# Residue replacements in a minibinder against an LprI-like domain

The target is a lysozyme inhibitor LprI-like N-terminal domain-containing protein, possibly a single domain of it: MRHLLAILAIFGSITAYAQQHKDPVDIIEERYQRCLAQSSNMYNCATIYYQAIDSALSATIQHLYSHLSAGSVNKLQSDQIAWEEKKEAYFKKIDERVEKLHKSTMQGLDDDMISTDNKAAFLKDRLLELYREYPLG

The starting minibinder has 84 residues: MKEKLEKLLKVLREQLEDLEKNGMEPFDFAESVFNAAKEYGDDEIAKSFFRSMRKQLSINGYNPENKIKALKSVIEELEALIAA

Structure prediction before any mutation:
């Protein structure tokens, strides 16, 4: 009983310091780094990474909608609409750049890998921004 | 081999200077480094540099300062490789 209380007190202090919304992102980043180190197909690694970040972002937004006050939800909805417009413009710019490079280089997979990585980084930036702006979520 | 790597080093130093003066879109930055490594090195060098840059960028994101740090790190690795 006394050992359990001491362990819980120590564990509680450690968990309070370590509690962050970055745990899912850190896991996704570690998986990506391992994939890049081990795989001959870097494009496949970037695709899996993109899908994981996109899913984490969607889940975070859904979680915030379920847990924020009505006023904060309205603000998030407006911010999300504005961000989605920025995302669409950025992804369109990337797609246009990749199409131009495909015509000049004839190397599709390298351009696709790098474009996918850059799109994922754009989503990751939003995910980390939401963690900062809405620490409850 | 060493001669090609010294040409790659020259190219990367010029890209660093350009990045510091003018900035660069994240996609164009990644393409620039990867393509230089393929042209003046080989596929394995290009993959190694991309992985190394991603290690630096995954810690600090894709802002301008992080791109400079990532490129400097790759240049230092290349300098060490040439010196060996």
């Amino acid at each position: 009983m006394r050992h359990l209380l001491a362990i819980l007190a120590i564990f509680g202090s450690i968990t309070a310091y370590a509690q962050q919304h970055k745990d899912p992102v850190d896991i996704i980043e570690e998986r990506y780094q391992r994939c890049l180190a081990q795989s001959s197909n870097m494009y496949n690694c970037a695709t899996i990474y993109y899908q994981a970040i996109d899913s984490a972002l969607s889940a975070t937004i859904q979680h915030l909608y379920s847990h924020l006050s009505a006023g904060s939800v309205n603000k998030l909805q407006s911010d999300q609409i504005a961000w989605e417009e920025k995302k669409e413009a950025y992804f369109k710019k990337i797609d246009e750049r990749v199409e131009k490079l495909h015509k000049s280089t004839m190397q599709g997979l390298d351009d696709d890998m790098i474009s996918t990585d850059n799109k994922a980084a754009f989503l990751k930036d939003r995910l980390l921004e939401l963690y900062r702006e809405y620490p409850l979520g | 081999m060493k001669e090609k790597l010294e040409k790659l080093l020259k190219v990367l130093r010029e890209q660093l200077e350009d990045l510091e003066k003018n900035g660069m879109e994240p996609f164009d930055f990644a393409e620039s480094v990867f393509n230089a490594a393929k042209e003046y090195g080989d596929d394995e060098i290009a993959k190694s540099f991309f992985r190394s840059m991603r290690k630096q960028l995954s810690i600090n994101g894709y802002n301008p300062e992080n791109k400079i740090k990532a490129l400097k790190s790759v240049i230092e690795e290349l300098e060490a490789l040439i010196a060996a």

The site is mostly helical. Binder helix 2 meets a nonpolar patch around target Ile94, Leu101 and Ile114, bordered by charged side chains. Binder helix 3 lies against target Tyr32, Leu36, Met42 and Asp117.

All structures and binding effects here come from computation, not measurement. Each mutant is made from, and compared with, the best design so far, called the parent sequence. Target residues are labelled as such; all others are the binder's.

## Tyrosine in place of Arg54

What happens with tyrosine in place of Arg54, on helix 3?

Result: The mutant is far inferior by the score. Arg54 forms salt bridges with target Glu29 and Asp117 and rests against target Tyr32 and Leu36. The mutant has no reliable modelled placement, but a bulky, neutral ring plausibly suits this acidic spot poorly.

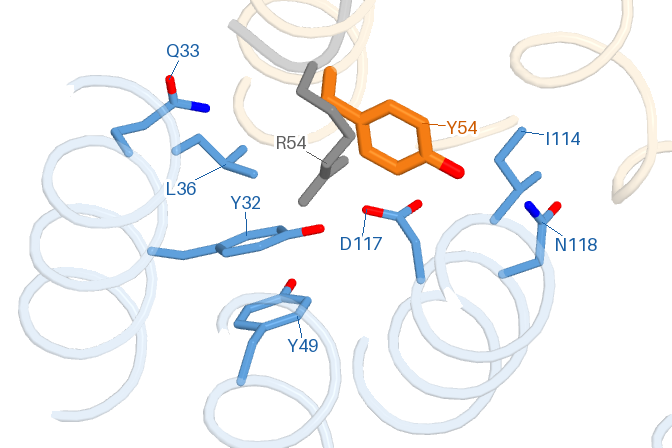
Tyrosine in place of Arg54, overlaid on the parent's pose, with the old side chain gray, the new one orange and target residues, including Tyr32 and Asp117, blue. Only one of the repeated predictions is pictured each time, with dashes for its possible hydrogen bonds; the discussion ignores those that don't recur across predictions.

## Alanine in place of Phe27 and Glu31

What does alanine in place of both Phe27 and Glu31 do to helix 2's fit?

Result: The pair is predicted to weaken binding. Phe27 nestles among target Ile94, Val98, Leu101 and Ile114, while Glu31 touches target Leu101. Alanines probably leave this patch poorly covered, although the mutant's position is uncertain and the replacements cannot be judged separately.

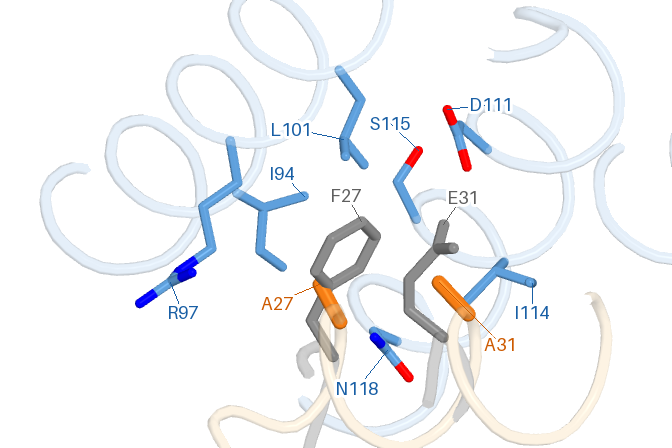
Alanine in place of Phe27 and Glu31, with target Ile94, Leu101 and Ile114.

## Tyrosine in place of Phe27 and Phe34

How does the binder fare with tyrosine in place of both Phe27 and Phe34?

Result: The change is computed to be unfavorable. Both helix 2 rings cover largely nonpolar surface, Phe34 at target Met113 and Ile114. Burying an added hydroxyl can be costly, but no dependable structure shows whether that happens at either position.

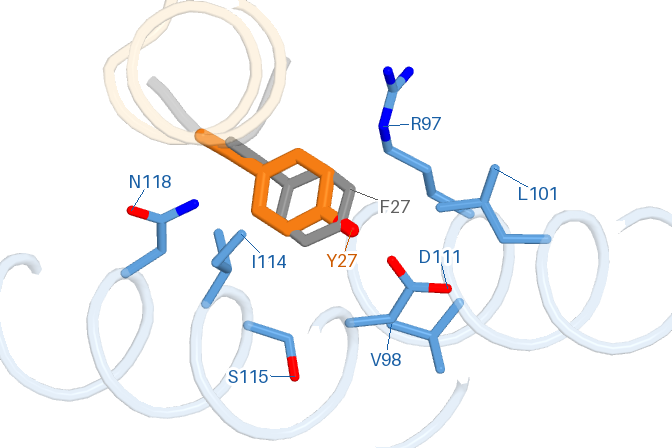
Tyrosine in place of Phe27, near target Val98, Leu101 and Ile114.

## Methionine in place of Phe50

What follows from methionine in place of Phe50, on helix 3?

Result: This replacement is predicted to destabilize the complex greatly. Phe50 sits against target Leu36, Met42, Met113 and Asp117, whereas the mutant cannot be placed with confidence. Methionine is also nonpolar, which suggests that the ring's breadth and rigidity matter.

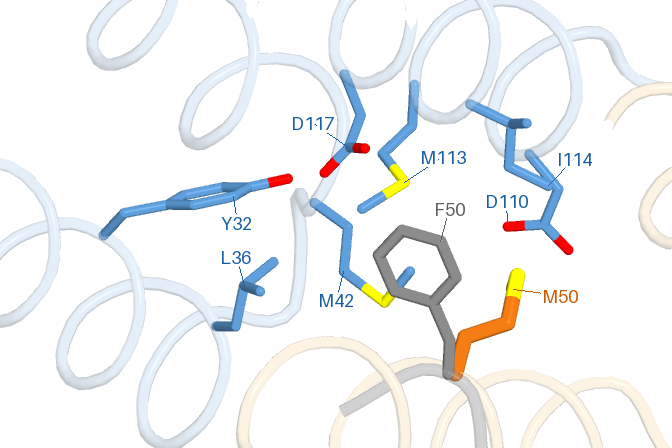
Methionine in place of Phe50, among target Leu36, Met42 and Met113.

## Aspartate in place of Glu31, arginine in place of Lys55

What is the effect of aspartate in place of Glu31 with arginine in place of Lys55?

Result: The mutant is inferior by the score. Glu31 lies against target Leu101 and near the like charge of target Asp111; Lys55, on helix 3, only grazes target Gln33. Aspartate may retain the repulsion while offering less packing, though the new contacts are unresolved.

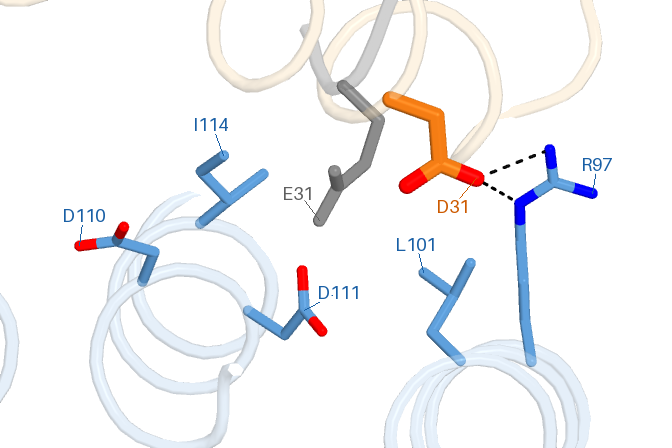
Aspartate in place of Glu31, beside target Leu101 and Asp111.

## Methionine in place of Phe27, glutamate in place of Ala30

How does helix 2 take methionine in place of Phe27 and glutamate in place of Ala30?

Result: The pair is computed to be roughly neutral, and the parent sequence stays. Met27 keeps target Ile114, Ser115 and Asn118 but loses target Ile94, Arg97, Val98 and Leu101. Ala30 makes scant contact, while Glu30 brings negative charge near target Asp117. These contacts do not explain why the mutant holds level.

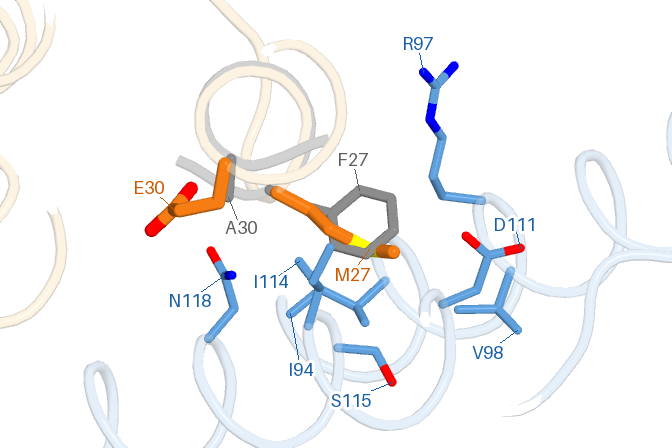
Methionine in place of Phe27 and glutamate in place of Ala30, with target Ile114, Ser115 and Asn118.

## Tryptophan in place of Glu25

What comes of tryptophan in place of Glu25, in the loop before helix 2?

Result: The replacement is predicted to weaken binding. Glu25 pairs with the positive charge of target Lys93. Losing this salt bridge is a likely cause, though the mutant yields no trustworthy arrangement to inspect.

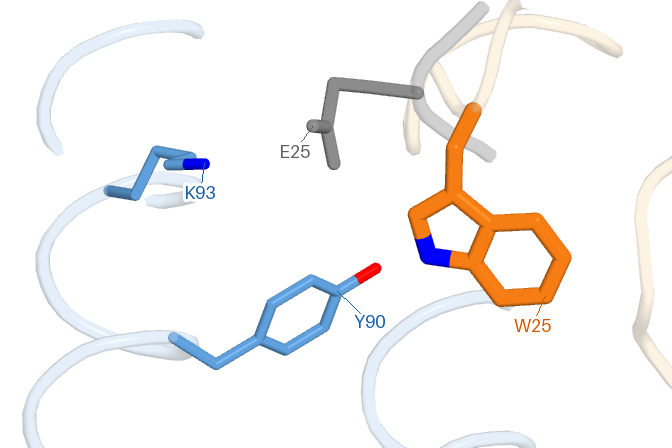
Tryptophan in place of Glu25, overlaid on the parent's pose near target Tyr90 and Lys93.

## Isoleucine in place of Glu31

What happens with isoleucine in place of Glu31, on helix 2?

Result: The mutant is predicted to strengthen binding and becomes the parent sequence. Ile31 keeps the contact with target Leu101 and also fits against target Asp111 and Ile114. It probably helps by exchanging charge repulsion for nonpolar packing, which aspartate cannot do and alanine is too small to do fully. Elsewhere, Arg51 gains a hydrogen bond to the backbone of target Leu36.

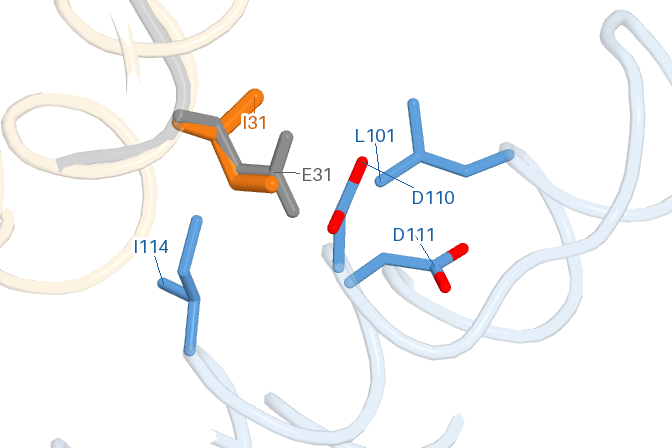
Isoleucine in place of Glu31, with target Leu101, Asp111 and Ile114.

## Histidine in place of Asn35 and Arg54

How does the binder fare with histidine in place of both Asn35 and Arg54?

Result: The mutant is superior by the score, and both histidines join Ile31 in the parent sequence. On helix 2, Asn35 has no lasting contact, whereas His35 hydrogen-bonds to target Asp111. His54 trades arginine's salt bridges for hydrogen bonds to the same partners, target Glu29 and Asp117, and lies against target Tyr32 and Tyr49. Its compact polar ring may fit where tyrosine's does not.

Phe34 also reaches target Met42, Lys47 bonds to the backbone of target Ser39, and Arg51 shifts its hydrogen bonding from target Leu36 to target Gln33. Tyr62 loses its bond to target Asp117. Neither histidine can be credited alone.

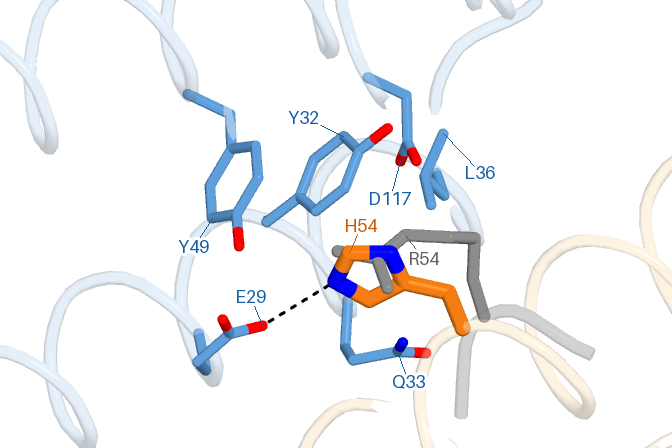
Histidine in place of Arg54, among target Glu29, Tyr32, Tyr49 and Asp117.

## Tyrosine in place of Arg51

What does tyrosine in place of Arg51 do on helix 3?

Result: It is computed to be unfavorable. Arg51 hydrogen-bonds with target Gln33 and lies along target Leu36 and Ala37. Tyr51 still touches target Gln33 and Leu36 but lacks the hydrogen bonds, which may account for the decline. Phe34 also loses target Met42.

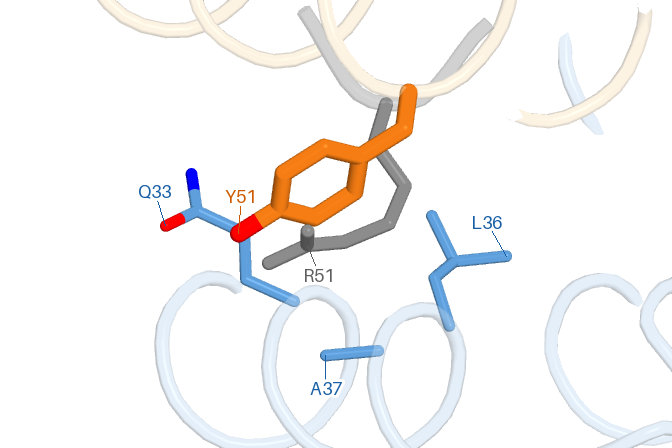
Tyrosine in place of Arg51, beside target Gln33, Leu36 and Ala37.

## Valine in place of Phe34

What follows from valine in place of Phe34, on helix 2?

Result: The replacement is predicted to destabilize the complex. Phe34 spans target Met42, Asp110, Met113 and Ile114; Val34 reaches only target Leu109 and Ile114. Valine seems too small for this surface. Helix 3 contacts change too, with Phe50 exchanging target Leu36 for target Ile114.

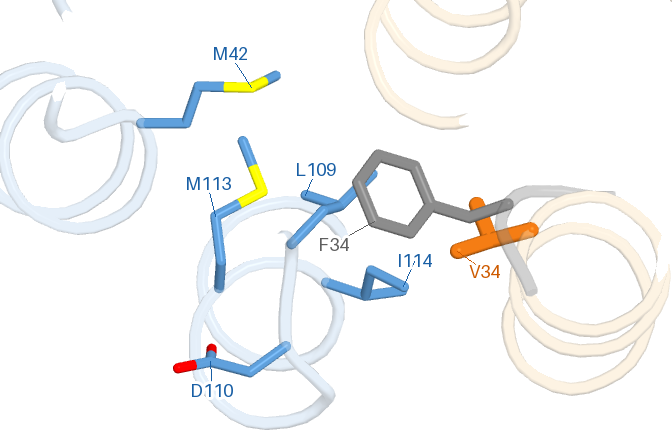
Valine in place of Phe34, with target Met42, Leu109, Met113 and Ile114.

## Tryptophan in place of Lys38, arginine in place of Lys47

What is the effect of tryptophan in place of Lys38 with arginine in place of Lys47?

Result: Together they are predicted to weaken binding sharply. Lys38, on helix 2, forms a salt bridge with target Asp110, while Trp38 finds no stable partner. On helix 3, Arg47 stays against target Met42 but drops the hydrogen bond to target Ser39. Either polar loss could contribute.

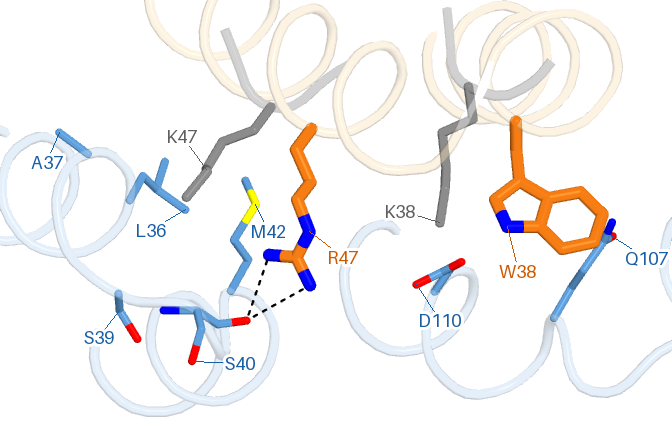
Arginine in place of Lys47 and tryptophan in place of Lys38, with target Ser39, Met42 and Asp110.

## Asparagine in place of Asp28, glutamate in place of His54

What comes of asparagine in place of Asp28 and glutamate in place of His54?

Result: The mutant is far inferior by the score and has no reliable placement. Asparagine removes the helix 2 charge that pairs with target Arg97. Glutamate would put an acid where His54 bonds to target Glu29 and Asp117. Both are plausible electrostatic penalties.

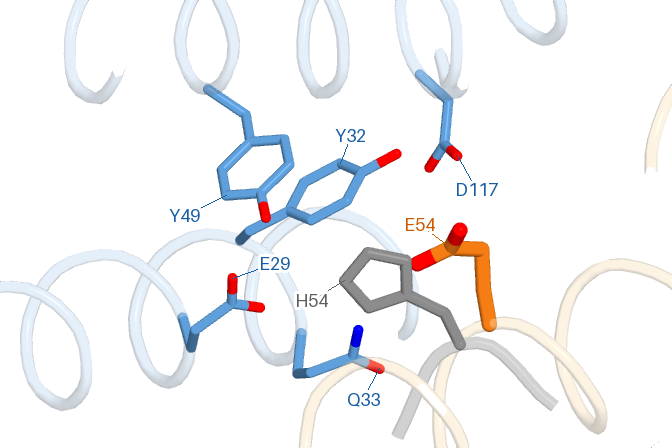
Glutamate in place of His54, near target Glu29, Tyr49 and Asp117.

## Glutamine in place of Phe27, threonine in place of Tyr62

What happens with glutamine in place of Phe27 and threonine in place of Tyr62?

Result: The pair is computed to be strongly unfavorable. Gln27 retains target Ile94 and Arg97 but gives up target Val98, Leu101, Ile114 and Ser115. In the loop after helix 3, Thr62 loses tyrosine's contact with target Ala121. Reduced nonpolar coverage at either site may be responsible.

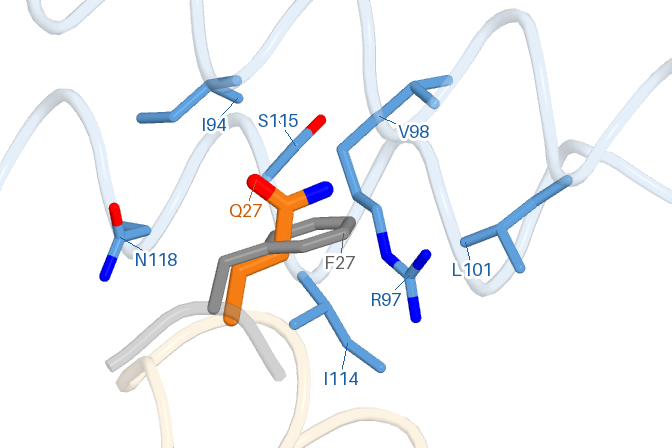
Glutamine in place of Phe27, with target Ile94, Arg97 and Ile114.

## Leucine in place of Lys47, lysine in place of Phe50

How does helix 3 take leucine in place of Lys47 and lysine in place of Phe50?

Result: The combination is predicted to destabilize the complex severely. Leucine's side chain cannot hydrogen-bond to target Ser39, and lysine would bring charge among target Leu36, Met42 and Met113, where the ring sits. This reasoning rests on the parent's contacts, since the mutant's are uncertain.

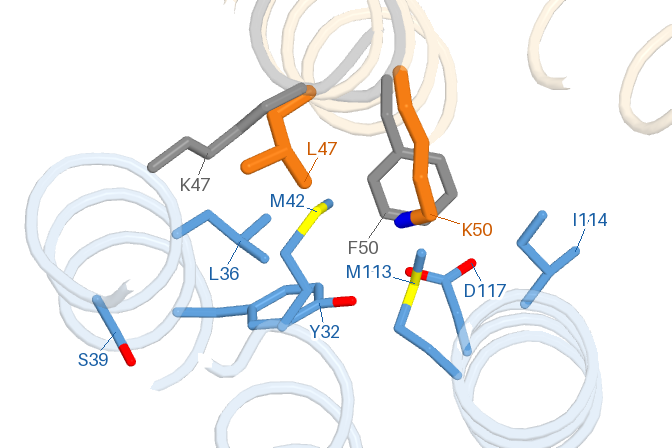
Lysine in place of Phe50 and leucine in place of Lys47, overlaid on the parent's pose near target Leu36, Ser39 and Met42.

## Leucine in place of Phe27, arginine in place of Tyr62

What follows from leucine in place of Phe27 and arginine in place of Tyr62?

Result: The pair is predicted to stabilize the complex, and both are kept. Leu27 holds target Ile94, Arg97, Ile114 and Ser115, though it no longer reaches target Val98 or Leu101. Arg62 preserves the contact with target Ala121 and adds a salt bridge to target Asp125. Leucine may supply enough packing while arginine adds attraction, but their effects are not separated.

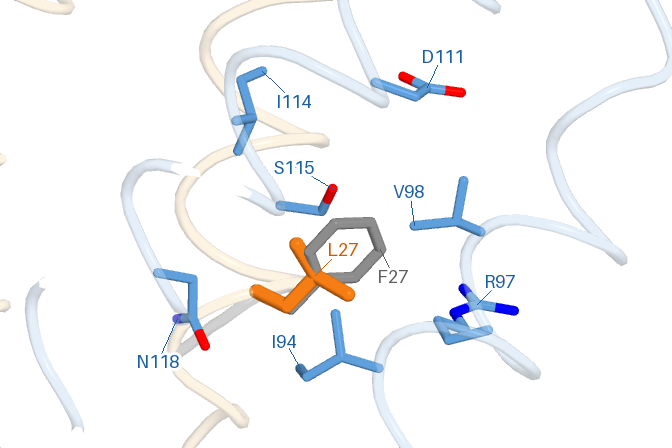
Leucine in place of Phe27, among target Ile94, Arg97, Ile114 and Ser115.

## Which design is best overall?

The best carries leucine in place of Phe27, isoleucine in place of Glu31, histidine in place of both Asn35 and Arg54, and arginine in place of Tyr62. It is far superior to the start by the score, and its interface is predicted with confidence.

Its sequence: MKEKLEKLLKVLREQLEDLEKNGMEPLDFAISVFHAAKEYGDDEIAKSFFRSMHKQLSINGRNPENKIKALKSVIEELEALIAA

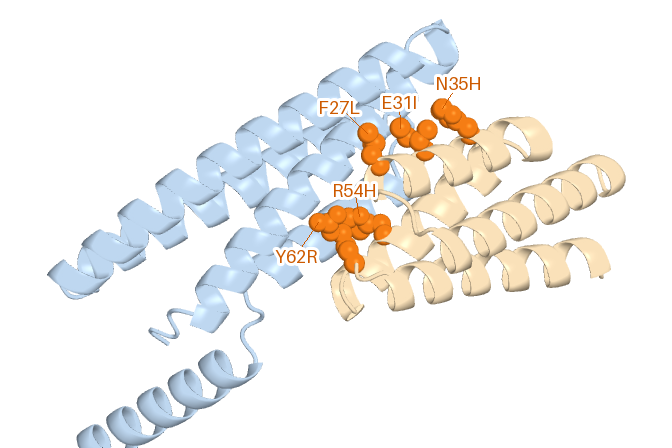
The whole final complex, target pale blue and binder pale orange, with side chains that differ from the start as orange spheres.

## What does this target want from a binder?

The predictions favor a nonpolar core: leucine or phenylalanine at 27 and isoleucine at 31 around target Ile114, with phenylalanines at 34 and 50 over target Met42 and Met113.

Around that core, they favor matched polar partners. Glu25 and Asp28 face target Lys93 and Arg97, while Lys38 and Arg62 face target Asp110 and Asp125. His35, Lys47 and Arg51 supply hydrogen bonds, and position 54 suits a donor, histidine or arginine, that reaches both target Glu29 and Asp117.

Single replacements argue against valine at 34, methionine at 50, tyrosine at 51 or 54, tryptophan at 25, and keeping the acid at 31. Less certainly, paired replacements argue against tiny or polar side chains at 27, an acid at 54, and removing the charge at 28 or 38.